# Designing a minibinder for a DUF3247 domain-containing protein

The target is a DUF3247 domain-containing protein from Rhodanobacteraceae.

Target sequence: MGQFAERVYTDPAMIQRLEDLIEQLPTGGHVVLQLADGTCCEGVVCESPSVQVFRDPQENEGINGVLRLERPDEPAWTRYVWLGDIQSVEQLDSITGSEA

Starting binder: SLDRMRELAQDIMMFFNFFAGEGEYISEEELDEMAQFLVNQERISEAEAQSPAFRQQLKDFVDRVLQRVPASLSGQERLRAIRRIMKELLAQ

Folding the sequences together gives this model.
Amino acid sequence: MGQFAERVYTDPAMIQRLEDLIEQLPTGGHVVLQLADGTCCEGVVCESPSVQVFRDPQENEGINGVLRLERPDEPAWTRYVWLGDIQSVEQLDSITGSEA
Amino acid sequence: SLDRMRELAQDIMMFFNFFAGEGEYISEEELDEMAQFLVNQERISEAEAQSPAFRQQLKDFVDRVLQRVPASLSGQERLRAIRRIMKELLAQ
């Protein structure tokens, strides 16, 4: 995977925000994302994302992450979303008792 | 015109981030993959993805970018050059 992102974050509060988002994005989770552009996106989390180091257009290093979504009933559908572009997460299937 | 490519630039760059191969031009297979990626990102419709005019416009733009990337570059240096060249072409 390439290490290039339009936006990277170095502020500890923003990095903590990315970590908090990740807590709401477990592998297999069914979620609705509210995105920075005012749209929303629904899907199932392929793998829980992690923060990584990226470089922005000015060669600054910072933190971001990539979330990959899928839809079981649409086999060719997959979508990539930058964690930094997510305003909020709604978890639609919170069957936490079976996940131990 | 380049207006459509300007609208799609972030997602085209994201495609290169995750799927870029090496080369001076995009193969037909890679072009198919890029078009499908843009559909999945909800940036274009299936109809637009299959439009010969759009596919030619996309191919022409991407080939122009890749042909300006020095052949000696790979990895992150190559991705940085792709981004810079895309921005330069779209600033016209």

All structures and outcomes here are computed predictions, unconfirmed by experiment.

1. The binder's Asn17, in helix 1, touches target Gly2 and Phe4 and hydrogen-bonds to the backbone of each. True or false: Asn17Gln weakens predicted binding? False, it strengthens it, and this variant becomes the baseline for the next round. Gln17 lets go of Gly2 but holds Phe4, while binder Arg83 trades contact with target Pro57 for a salt bridge to Glu59. The longer amide may reach the Phe4 backbone more comfortably.

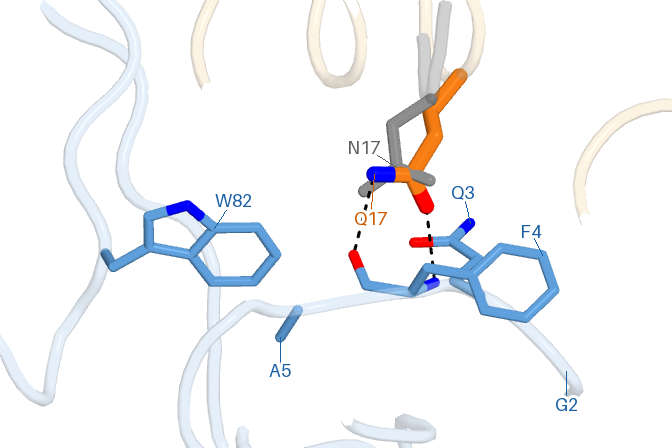
Asn17Gln, with the old side chain in gray, the new one in orange, and target residues including Gly2 and Phe4 in blue. Each close-up shows one of several predicted models, with close polar atoms joined by dashes; only those that persist from model to model count as bonds in the text.

2. In helix 2, binder Asn40 hydrogen-bonds to the backbone of target Ala76 and rests against Trp77. What happens to binding in the Asn40Glu variant? It is predicted to fall sharply, so Asn40 stays. No reliable bound arrangement emerges. Glutamate may fail because its side chain cannot donate a hydrogen bond to a backbone carbonyl.

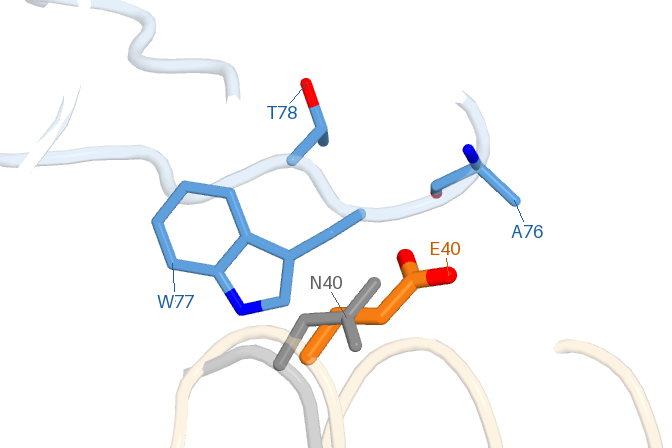
Asn40Glu beside target Ala76, Trp77 and Thr78.

3. Binder Gln17 lies against target Phe4 and bonds to its backbone. Does Gln17Tyr render the binder less effective in the prediction? Yes, far less, and the swap is dropped. The binder can no longer be placed with confidence, perhaps because a bulky ring cannot reproduce the amide's bond.

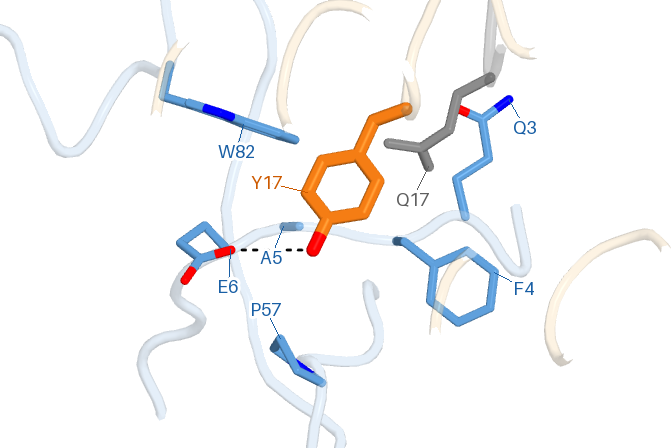
Gln17Tyr among target residues including Phe4, Pro57 and Trp82.

4. Binder Gln10, in helix 1, touches target Glu6. Is Gln10Pro harmful or helpful? Helpful, by the prediction, and Pro10 joins the baseline. It still touches Glu6. Proline usually strains a helix, and the contacts do not explain the gain.

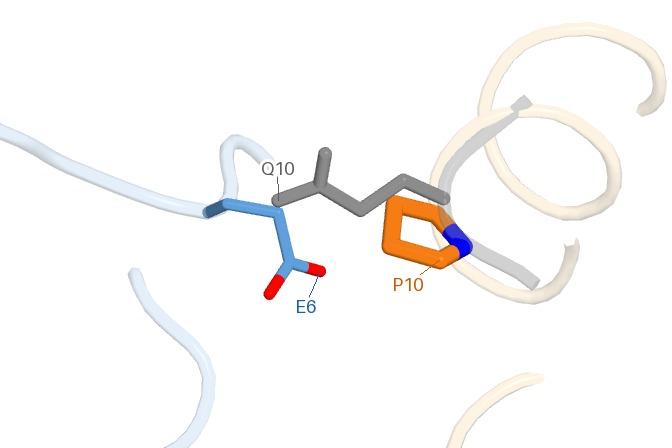
Gln10Pro next to target Glu6.

5. Binder Gln17 still bonds to the backbone of target Phe4. True or false: Gln17Ser makes for a weaker predicted binder? True, much weaker, so glutamine remains. Ser17 touches only target Gly2 and is probably too short to reach Phe4. Added contacts, from binder Phe18 to target Met1 and binder Arg83 to target Pro57, do not compensate.

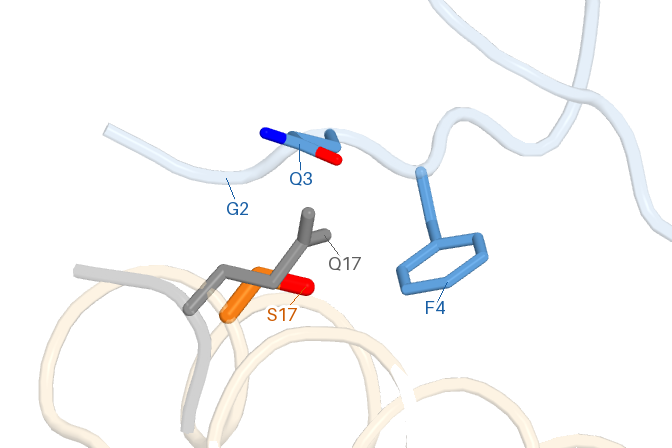
Gln17Ser with target Gly2, Gln3 and Phe4.

6. In helix 1, binder Met14 leans on target Tyr80 and Trp82, and binder Phe18 on target Val66 and Tyr80. What happens to binding in the Met14Gln + Phe18Val variant? It is expected to stay about level, and the baseline is unchanged. Gln14 retains Trp82, Val18 retains Tyr80, and binder Arg80 meets target Met1 and moves clear of the like-charged target Arg55. Reduced repulsion may offset the lost packing, though neither swap is tested alone.

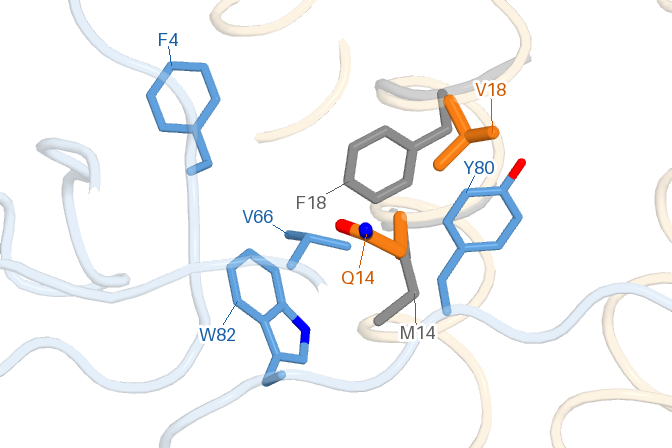
Met14Gln + Phe18Val with target Phe4, Val66, Tyr80 and Trp82.

7. From helix 2, binder Gln41 hydrogen-bonds to the backbone of Tyr80, in a target strand. Does Gln41Leu render the binder less effective in the model? Yes, far less, and it is set aside. No trustworthy complex results, plausibly because leucine's nonpolar side chain cannot make that bond.

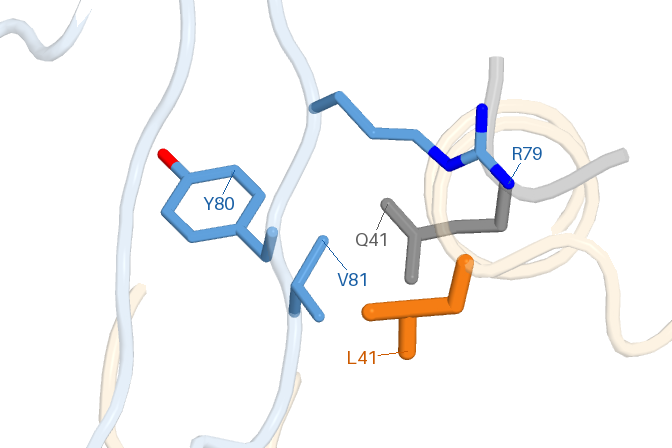
Gln41Leu beside target Arg79, Tyr80 and Val81.

8. Binder Gln17 and Gln41 bond to the target backbone at Phe4 and Tyr80, respectively. Is Gln17Ser + Gln41Glu harmful or helpful? Very harmful, as computed, and neither swap is kept. The binder's placement becomes uncertain. Both bonds may be lost, but Ser17 is already damaging alone, so the share of Glu41 is unclear.

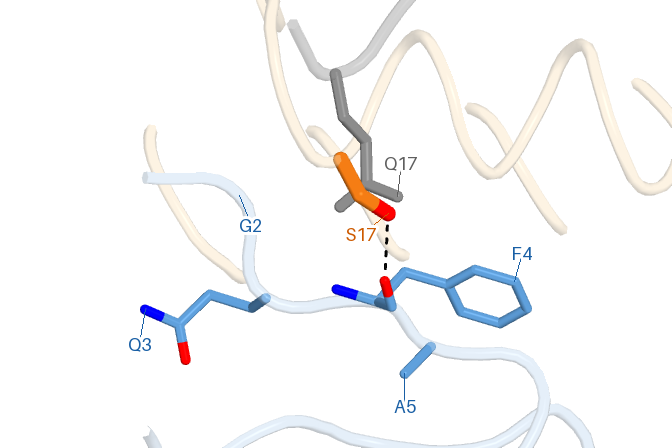
The Gln17Ser swap of this pair, with target Gly2, Gln3, Phe4 and Ala5.

9. Binder Gln41 meets the target only at the Tyr80 backbone. True or false: Gln41Trp weakens modelled binding? True, severely, and the baseline stands. As with leucine, no dependable pose is found, suggesting that hydrophobic bulk cannot replace an amide against this strand.

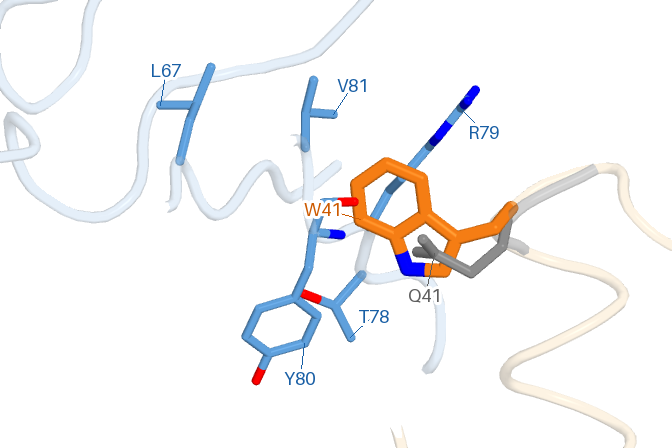
Gln41Trp laid onto the earlier design's pose, near target Leu67, Thr78, Arg79, Tyr80 and Val81.

10. Binder Gly21, in the loop after helix 1, has no lasting contact with the target. What happens to binding in the Gly21Val variant? It is predicted to rise, and Val21 is carried forward. Valine makes no lasting contact either, so the benefit may be indirect, perhaps through a stiffer loop.

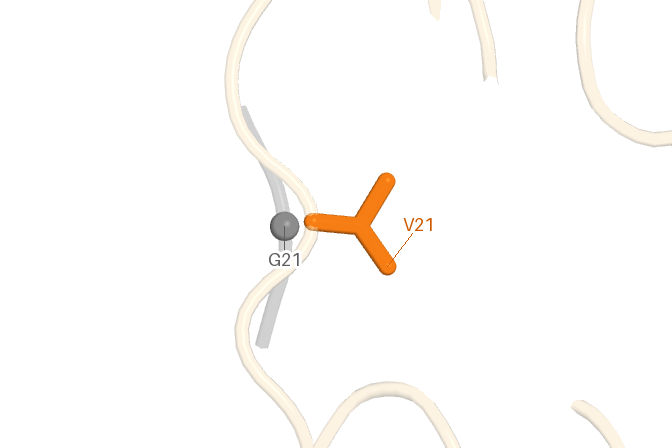
Gly21Val, with no target residue near enough to draw.

11. In this baseline, binder Gln17 touches target Gly2 and Phe4 and bonds to the backbones of Gln3 and Phe4. Does Gln17Ser render this binder less effective in the prediction? Yes, far less, and it is again discarded. Ser17 only grazes target Met1, Gly2 and Phe4, and binder Met14 loses target Tyr80. Short reach again seems the problem.

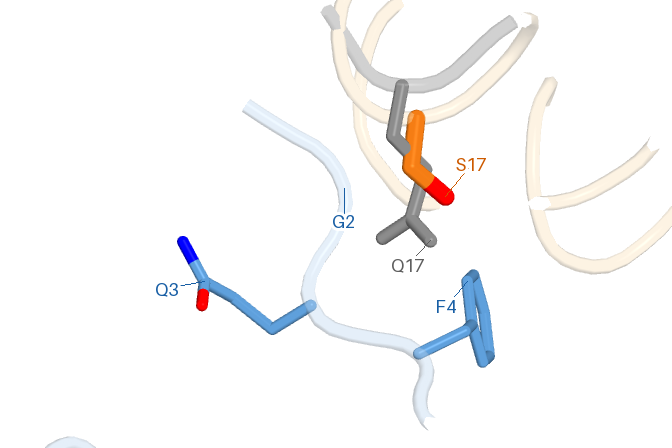
Gln17Ser near target Gly2, Gln3 and Phe4.

12. Binder Met14 sits against target Tyr80 and Trp82. Is Met14Tyr harmful or helpful? Very harmful, according to the model, so Met14 stays. Tyr14 touches and hydrogen-bonds to Trp82 but leaves Tyr80. Binder Pro10 also loses target Glu6, and binder Lys87 its bond to the backbone of target Pro57. A rigid ring may push the partners out of register where flexible methionine or glutamine fits.

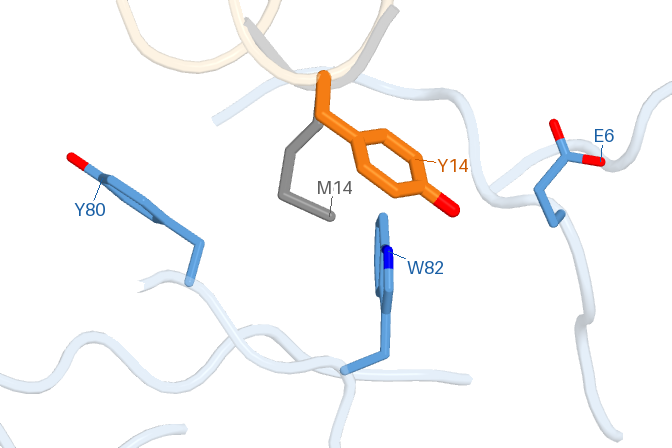
Met14Tyr with target Glu6, Tyr80 and Trp82.

13. Binder Lys59, in helix 4, makes no persistent target contact. True or false: Lys59Arg weakens predicted binding? False; it barely shifts, and the swap is not adopted. Arg59 keeps the charge and likewise stays off the target, which probably explains the indifference.

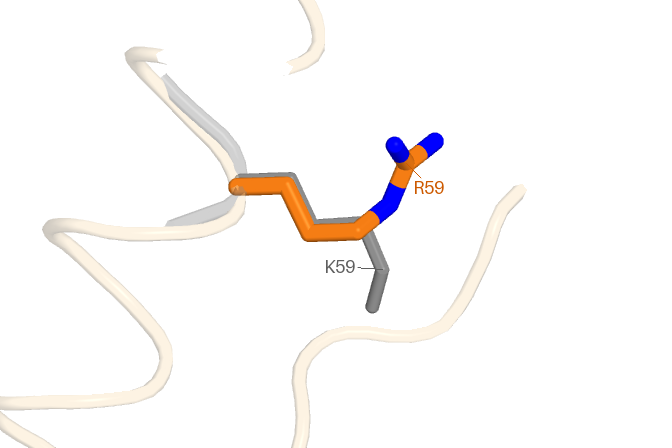
Lys59Arg, with no target residue close enough to show.

14. Binder Phe19 ends helix 1 against target Tyr80, while Ala20 in the adjoining binder loop has no steady partner on the target. What happens to binding in the Phe19Gln + Ala20Gly variant? It is computed to go up, and both swaps enter the baseline. Gln19 only brushes target Thr78 and Tyr80, and Gly20 makes no stable contact. The ring appears dispensable, but the contacts do not explain the gain, and neither swap can be credited alone.

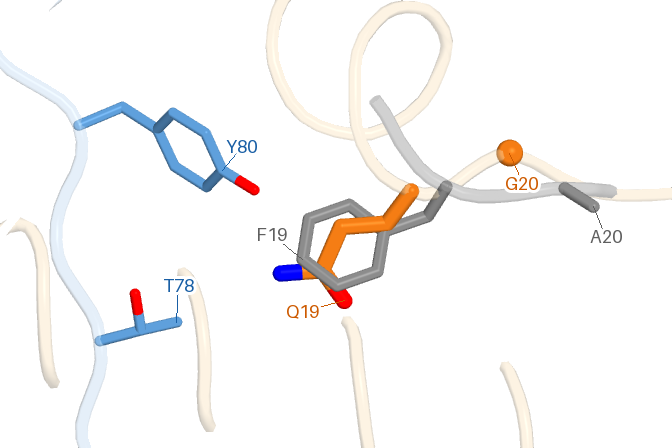
Phe19Gln + Ala20Gly near target Thr78 and Tyr80.

15. Binder Gln17 touches target Phe4 and bonds to its backbone. Does Gln17Val render the binder less effective as modelled? Yes, far less, so the baseline holds. Val17 touches Phe4 without the bond. Binder Leu79 and Arg80 slip off Phe4 and binder Pro10 off target Glu6, despite new contacts with target Arg79 and Glu59. The bond may help position the wider interface.

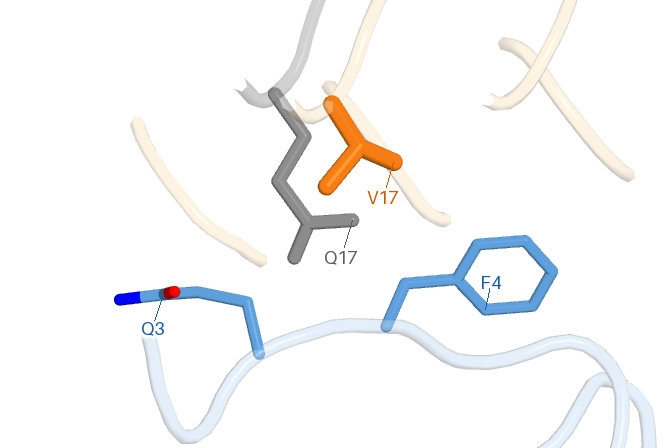
Gln17Val beside target Gln3 and Phe4.

16. Binder Leu79, in helix 5, shares target Phe4 with the hydrogen-bonding Gln17. Is Gln17Leu + Leu79Val harmful or helpful? Very harmful, in the prediction, and both are dropped. Each new residue touches Phe4, but position 17 loses its bond. In helix 5, Gln76 and Arg80 gain bonds to the target backbone, while Arg83 loses those to target Arg55 and Asp56. The missing amide is a likely cause, although Val79 may contribute.

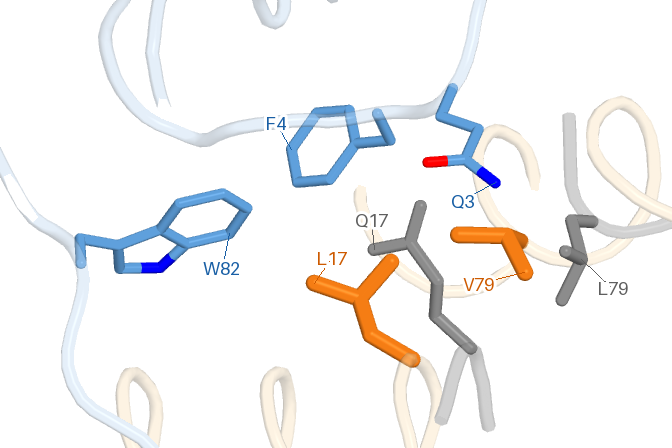
Gln17Leu + Leu79Val with target Gln3, Phe4 and Trp82.

17. Binder Gln17 holds target Phe4, and binder Phe18 covers target Val66, Tyr80 and Trp82. True or false: Gln17Asp + Phe18Ser gives a weaker predicted binder? True, far weaker, and the pair is rejected. No convincing complex forms. Aspartate lacks the amide's donor and serine cannot cover a hydrophobic patch, so either could be responsible.

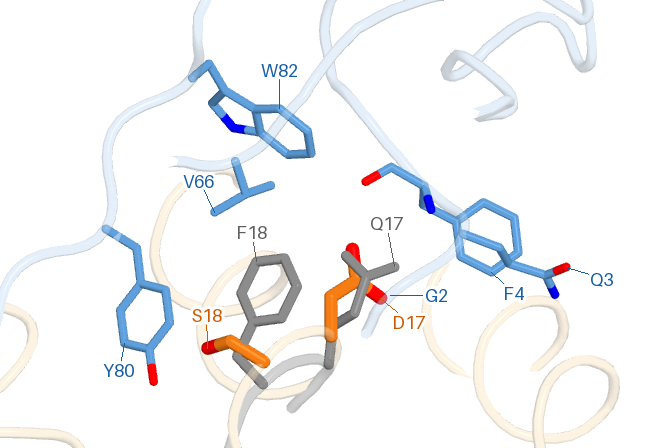
Gln17Asp + Phe18Ser among target residues including Phe4, Val66, Tyr80 and Trp82.

18. Binder Glu42, in the loop after helix 2, forms a salt bridge with target Arg79. What happens to binding in the Glu42Trp variant? It is predicted to drop steeply, so Glu42 stays. Trp42 spreads over target Thr39, Cys40, Cys41 and Arg79, while binder Arg83 loses its bond to the backbone of target Arg55. Broader packing apparently cannot replace the charge pair.

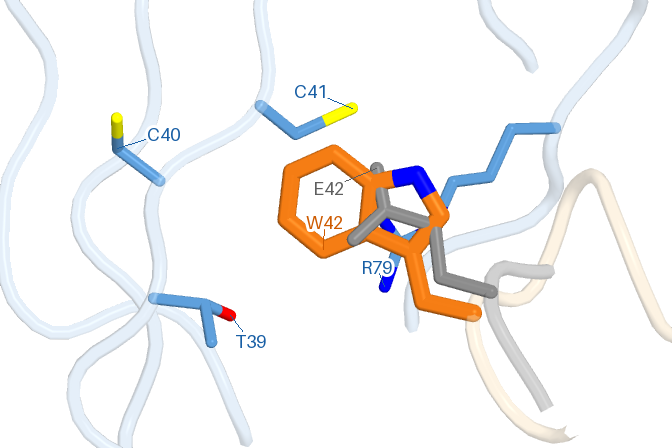
Glu42Trp with target Thr39, Cys40, Cys41 and Arg79.

The best design is the baseline from round 14, carrying Gln10Pro + Asn17Gln + Phe19Gln + Ala20Gly + Gly21Val. It is predicted to bind far better than the starting binder, with a confidently modelled interface.

Final binder: SLDRMRELAPDIMMFFQFQGVEGEYISEEELDEMAQFLVNQERISEAEAQSPAFRQQLKDFVDRVLQRVPASLSGQERLRAIRRIMKELLAQ

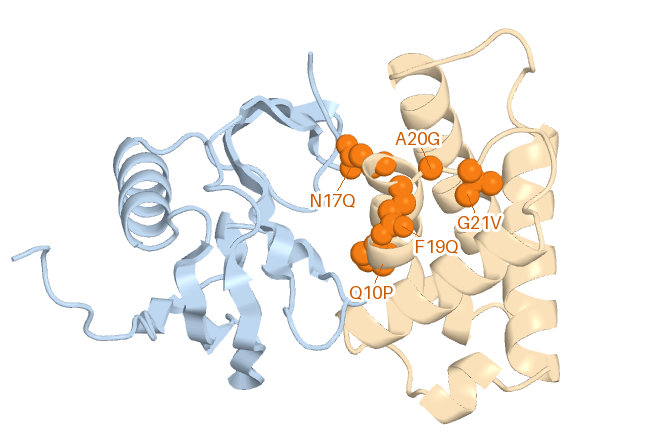
The final complex, with the target in pale blue, the binder in pale orange, and side chains that differ from the start as orange spheres.

Against this target, the predictions favor amides that can hydrogen-bond to its backbone: binder Gln17 at target Phe4, Gln41 at target Tyr80, and Asn40 at the target loop around Trp77. They also favor an acid at binder position 42, facing target Arg79. Binder Met14, Phe18 and Phe37 cover the hydrophobic patch around target Tyr80, though Gln14 with Val18 is tolerated. In helix 5, binder Leu79, Arg80 and Arg83 gather on target Phe4, and the arginines pair with target Glu59, but none is tested alone. Pro10, Val21 and the Gln19 and Gly20 pair are favored for reasons the contacts leave open. The predictions argue against short, nonpolar or aromatic replacements for binder Gln17, glutamate at 40, hydrophobic side chains at 41, and large rings at 14 or 42.